Q: The target is the ribosomal processing cysteine protease Prp from Negativicutes: MITVEITRDSVQRIVQFQVKGHSGSAPRGKDIICAGVSALTQSALLGLSQYLNRTIRWQAADGLLSMELCNLPDDQTSAVLETMLLGLKEIVKLEPDYVRIVEYRR

The starting binder is a nanobody: QVQLQESGGGLVQPGGSLRLSCAASGFTFRTSFMSWVRQAPGEGREWVSSIQPFAGLTAYADSVKGRFTIARDNVKNTLYLLMDSLKSDDTAVYYCARYELTSIDLSWGQGTQVTVSS

How does it sit on the target?

A: Every structure and outcome here is a computed prediction, not a laboratory measurement. Numbering is sequential along each chain. The binder's F33, S50, Q52 and L57 gather around target W58, on a strand, while binder S35 and S50 hydrogen-bond to the backbone of target A60. In CDR3, Y99 and L101 cover nonpolar target residues including L65 and V37, and I104 meets the loop around target H22. The binder's framework D62 forms a salt bridge with target R57.

Q: Binder P53, in CDR2, rests against Q42 on a target helix. Is P53E bad news for binding?

A: Yes, predicted binding suffers, and the mutant has no reliable pose. Glutamate may cost the loop the rigidity of proline while bringing charge into the interface. The start remains the incumbent, the best design so far, on which each mutant is built.

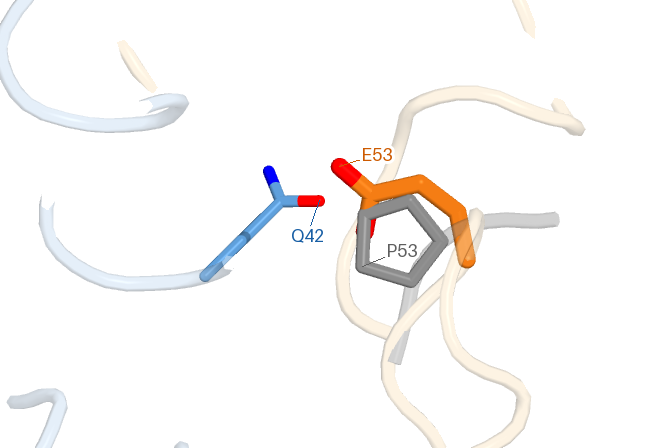
P53E laid onto the earlier pose near target Q42, with the old side chain gray, the new one orange and the target blue. Dashes in these pictures mark polar contacts in a single prediction; some don't hold up in repeat predictions, and the text doesn't count them.

Q: Binder D105, in CDR3, only grazes target G24. Characterise the binding outcome of D105Y.

A: Impaired binding is predicted, with no dependable placement. So faint a contact doesn't explain the loss, though a bulky ring may suit this loop poorly.

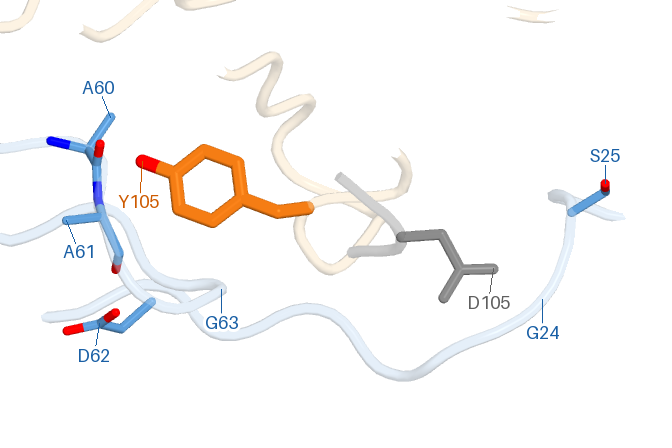
D105Y with target G24, S25, D62 and G63.

Q: Binder T58, in CDR2, hydrogen-bonds through its backbone to target W58. Is T58W a stronger or weaker binder than the incumbent?

A: Far weaker, by prediction, and its pose is uncertain. Tryptophan could in principle make the same backbone bond, so its bulk may be disturbing how this stretch lies against the target.

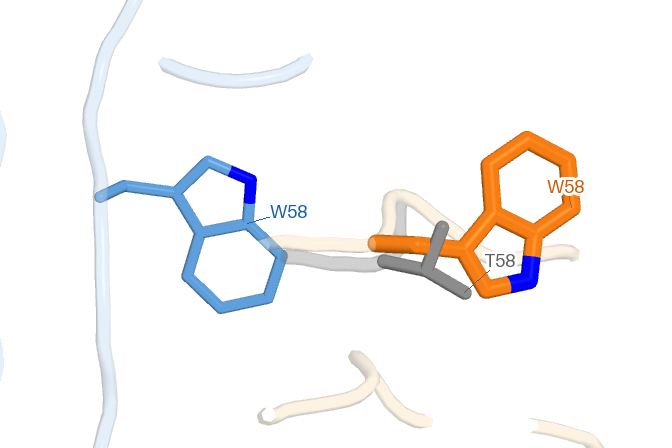
Binder mutation T58W beside the target's own W58.

Q: Binder F33, in CDR1, nestles among target Q42, W58, A60 and L65. Can you tell me whether F33R improves affinity?

A: No, predicted affinity drops sharply, and no convincing pose emerges. This mostly nonpolar patch probably accommodates a phenyl ring much better than a charge.

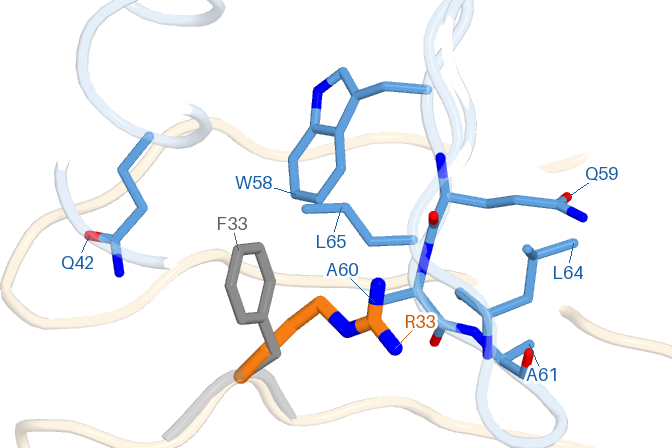
F33R laid onto the earlier pose, among target Q42, W58, A60 and L65.

Q: Binder L101, in CDR3, touches target V19 and V37. Does L101F enhance binding?

A: No, modelled binding is essentially unaltered, so the incumbent stays. The ring keeps both valines and adds target S38 and L65, while binder Q52 gains a hydrogen bond to the backbone of target Q42. The site seems to tolerate a larger nonpolar group, but the extra contacts bring no clear benefit.

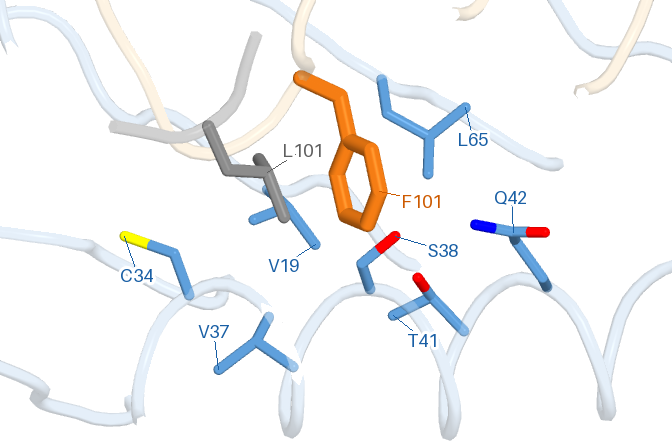
L101F with target V19, V37, S38 and L65.

Q: Binder A55, in CDR2, has no steady contact, and L101 sits on those same valines. Is A55S+L101M bad news for binding?

A: No, good news: predicted binding rises, and this becomes the incumbent. S55 meets target L46, and M101 lies against target V19, V37 and S38. Binder Q52 leaves target L45 for target Q42, hydrogen-bonding to its side chain and backbone. Flexible methionine may fit well and serine may settle CDR2, but neither can be credited alone.

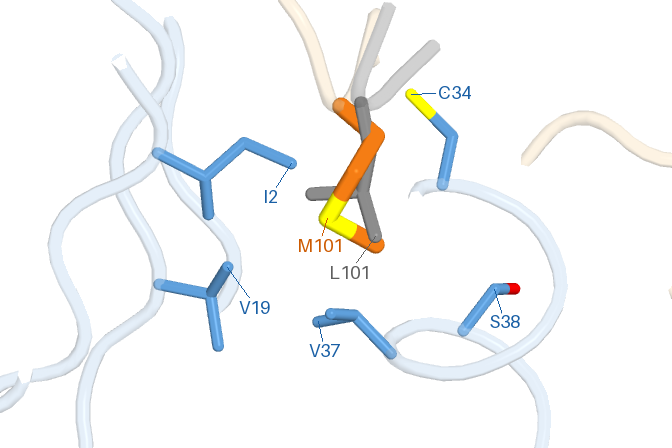
L101M with target I2, V19, C34, V37 and S38.

Q: Binder F33 occupies the patch by target W58, while binder I104 touches target G21 and S23 and shares a backbone hydrogen bond with target H22. Characterise the outcome of F33Y+I104L.

A: Severely impaired binding is predicted, with no trustworthy pose. Both mutations look conservative, yet a buried hydroxyl or altered branching could spoil a close fit. Their effects can't be separated here.

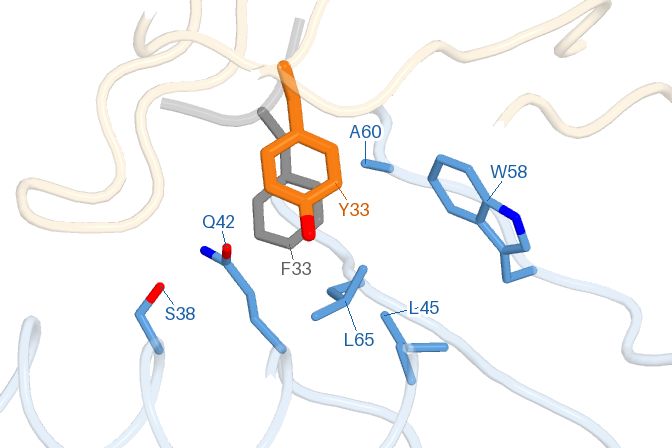
F33Y with target Q42, L45, W58, A60 and L65.

Q: Binder T102, in CDR3, leans on target A26 and C34. Is T102S stronger or weaker than the incumbent?

A: Stronger, as modelled, and it is carried forward. S102 keeps target C34 and forms a backbone-to-backbone hydrogen bond with target A26. Losing threonine's methyl group plausibly lets the two loops line up better.

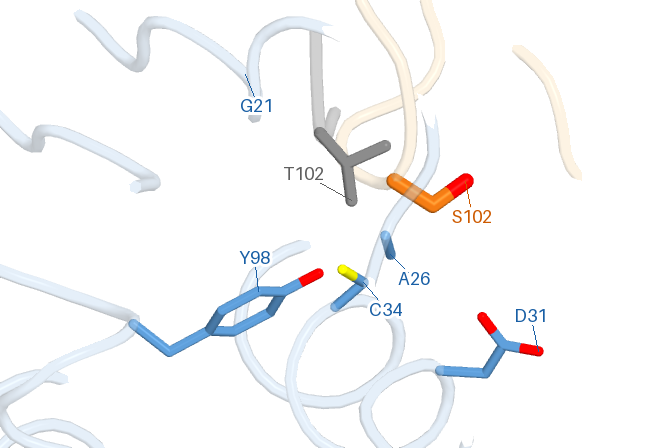
T102S with target G21, A26, D31 and C34.

Q: Binder Q52 hydrogen-bonds to target Q42 and touches target W58. Binder I104 lies along target G21, H22, S23 and G63. Does Q52L+I104S improve affinity?

A: No, computed affinity drops. L52 touches target Q42, L45, L46 and W58 but loses the hydrogen bonds, and S104 retains only the backbone bond to target H22. Either the lost polar bonds or the lost packing could be responsible.

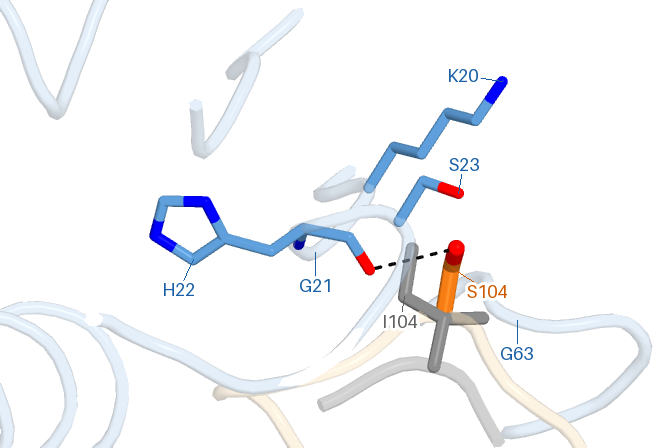
I104S with target G21, H22, S23 and G63.

Q: Binder F33 still contacts target Q42, W58, A60 and L65. Does F33K enhance binding?

A: No, it greatly reduces predicted binding and leaves the pose unresolved. As with arginine, the likely trouble is giving up the ring for a charged chain in nonpolar surroundings.

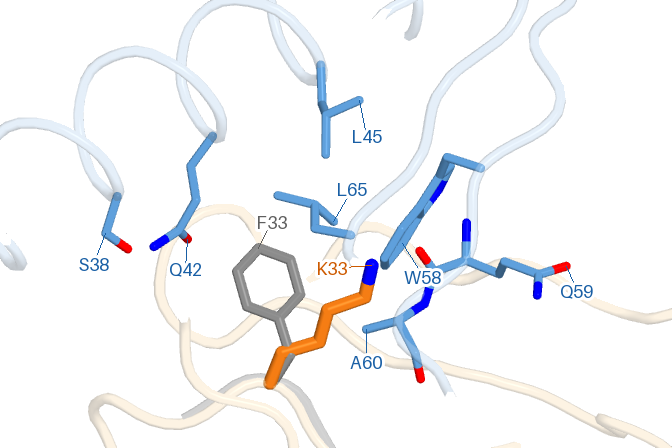
F33K laid onto the earlier pose, among target Q42, W58, A60 and L65.

Q: And a small, uncharged residue in that same patch: is F33S bad news?

A: Yes, predicted binding suffers badly, again without a reliable pose. Charge is therefore unlikely to be the whole story. Serine, lysine and arginine all lack the broad nonpolar face of phenylalanine.

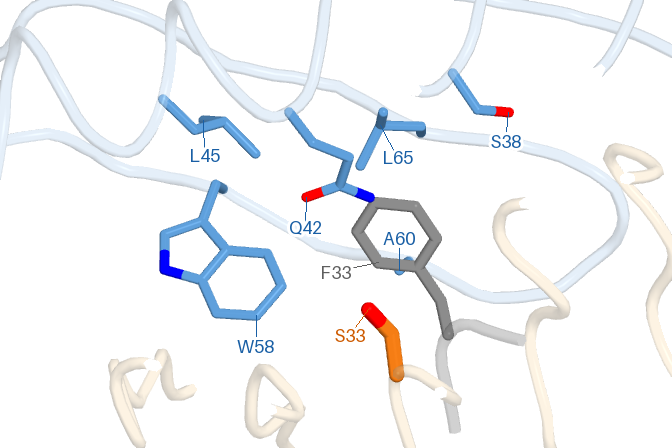
F33S with target Q42, L45, W58, A60 and L65.

Q: Binder I51, in CDR2, just brushes target W58. Characterise the outcome of I51F.

A: Heavily impaired binding is expected, and the mutant can't be placed with confidence. Target contacts don't account for this. The isoleucine may instead support CDR2 from within the nanobody.

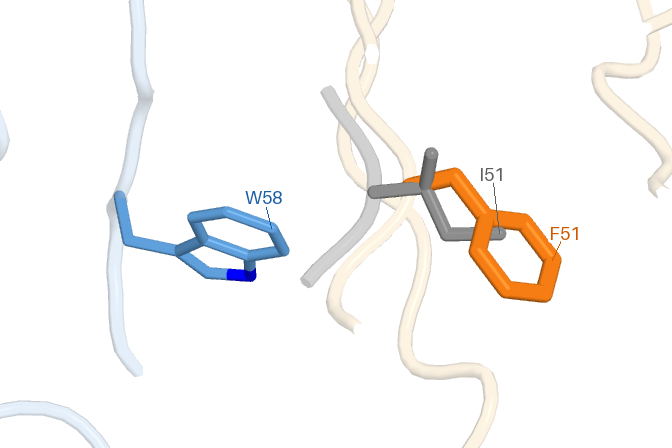
I51F beside target W58.

Q: Binder S55 now lightly touches target L46 and Q50, and binder I104 lies along target G21, H22, S23 and G63. Is S55E+I104N stronger or weaker than the incumbent?

A: Much weaker, by prediction. E55 finds no steady partner, and N104 keeps target H22 and S23 but loses both glycines. Binder L57 reaches target Q50, while binder K65 comes near the similarly charged target R57. Reduced packing and repulsion may contribute, though neither mutation is isolated.

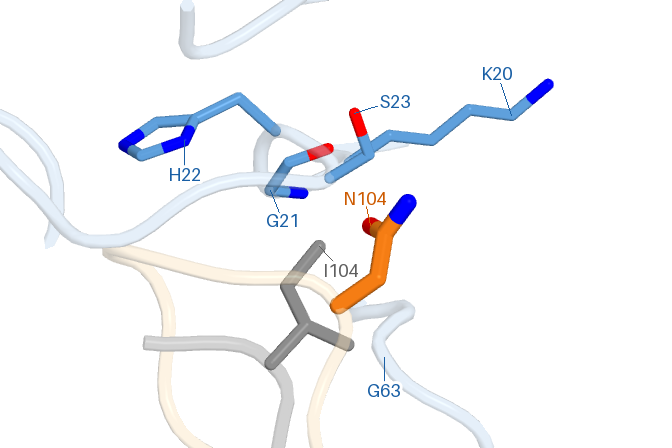
I104N with target G21, H22, S23 and G63.

Q: Binder L57, in CDR2, sits against target L45, S49 and W58. Can you tell me whether L57H improves affinity?

A: Yes, predicted affinity improves, making this the incumbent. H57 keeps target S49 and hydrogen-bonds to target W58, and the pose shifts. Binder Q52 stops packing against target Q42 and bonds to target S49 and Q50, while binder F33 trades target A60 and L65 for L46. A ring that can hydrogen-bond may suit this partly polar edge, although the gain could come from the wider rearrangement.

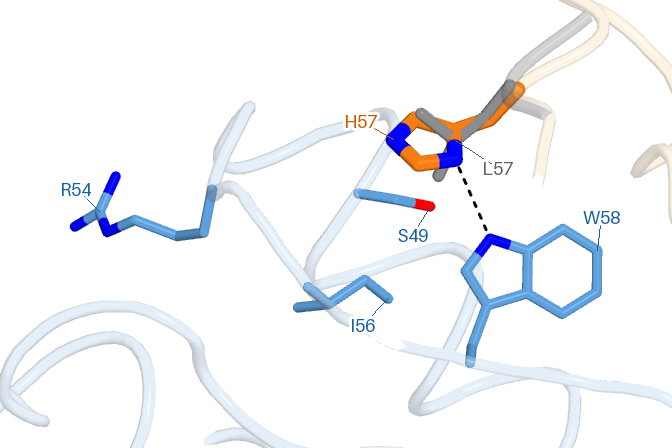
L57H, with the old binder laid onto the new pose, near target S49, R54, I56 and W58.

Q: Binder Q52 now bonds to target S49 and Q50 and touches L46 and W58, while binder H57 engages target S49 and W58. Does Q52Y+H57I enhance binding?

A: No, modelled binding falls steeply, with no credible pose. Isoleucine cannot make histidine's hydrogen bond, and tyrosine may be too large for glutamine's place. Either or both could break the polar network.

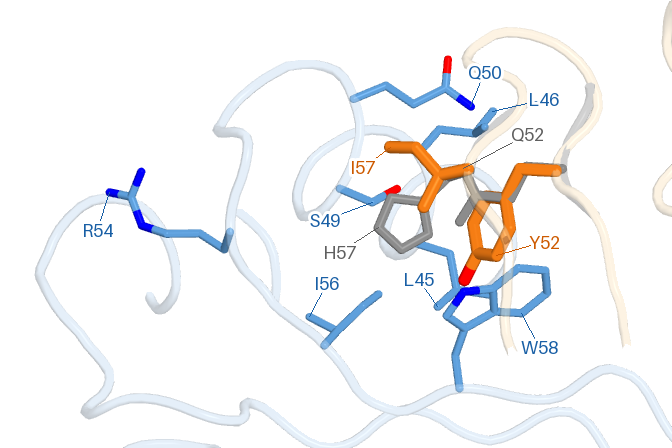
Q52Y+H57I laid onto the earlier pose, near target L46, S49, Q50 and W58.

Q: Binder I51 still skims target W58. Binder D105 now touches target S23 and bonds to the backbones of target G24 and G63, close to the like charge of target D62. Is I51L+D105I bad news?

A: Yes, predicted binding suffers greatly. L51 makes the same faint contact, while I105 rests on target S25 without those hydrogen bonds. Binder M101 and I104 pick up target Q42 and S38, respectively. However, the backbones of binder S55 and M101 lose their bonds to target Q50 and S38, and binder H57 leaves target S49. Losing aspartate's bonds may outweigh any relief of repulsion, but position 51 could also be responsible.

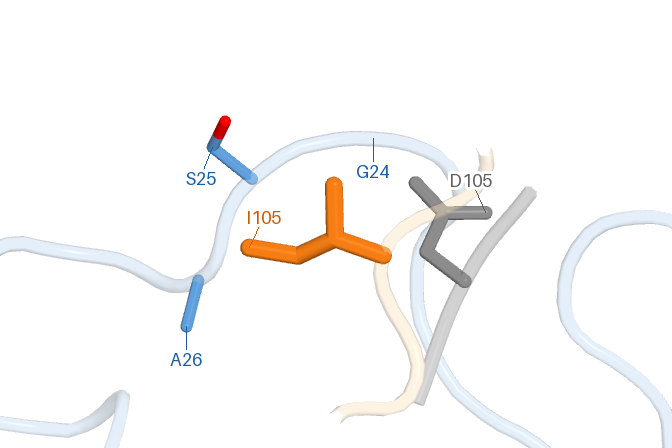
D105I, with the old binder laid onto the new pose, near target G24, S25 and A26.

Q: Which design is best overall?

A: The one carrying A55S+L57H+L101M+T102S, predicted to bind far better than the start: QVQLQESGGGLVQPGGSLRLSCAASGFTFRTSFMSWVRQAPGEGREWVSSIQPFSGHTAYADSVKGRFTIARDNVKNTLYLLMDSLKSDDTAVYYCARYEMSSIDLSWGQGTQVTVSS

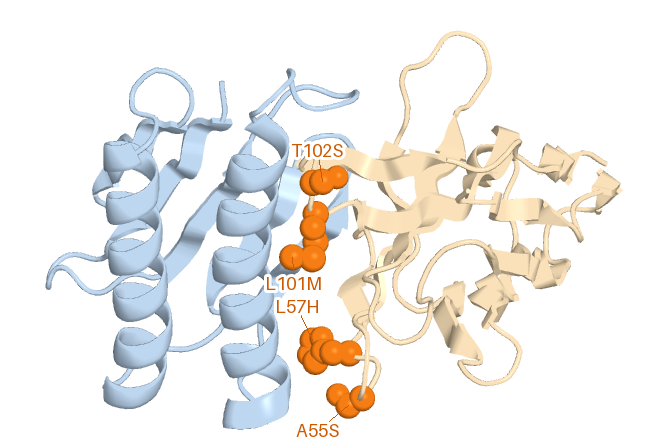
The whole final complex, with the target pale blue, the binder pale orange and side chains that differ from the start as orange spheres.

Q: What does this target want from a binder?

A: The predictions favor phenylalanine at binder position 33, against target Q42, L46 and W58, with neutral polar partners nearby in CDR2. Binder Q52, S55 and H57 between them hydrogen-bond to target S49, Q50 and W58. Along the target strand, the bonds from binder S35 and S50 to target A60 persist, as does the salt bridge from binder D62 to target R57.

In CDR3, they favor a nonpolar residue at 101, where methionine ends up on target S38 and A39, and serine over threonine at 102, although that serine has no clear contact in the final pose. Binder I104 ends up against target I2, V19, C34 and V37, and binder D105 bonds to the backbone of target loops. Every mutant altering I104 fares worse, but each carries a second mutation, so the case for isoleucine is less direct.

They disfavor charged or small polar residues at binder position 33, glutamate at 53, and bulky aromatics at 51, 58 and 105. Paired mutations that swap hydrogen-bonding side chains for nonpolar ones also fare poorly, even where they add packing.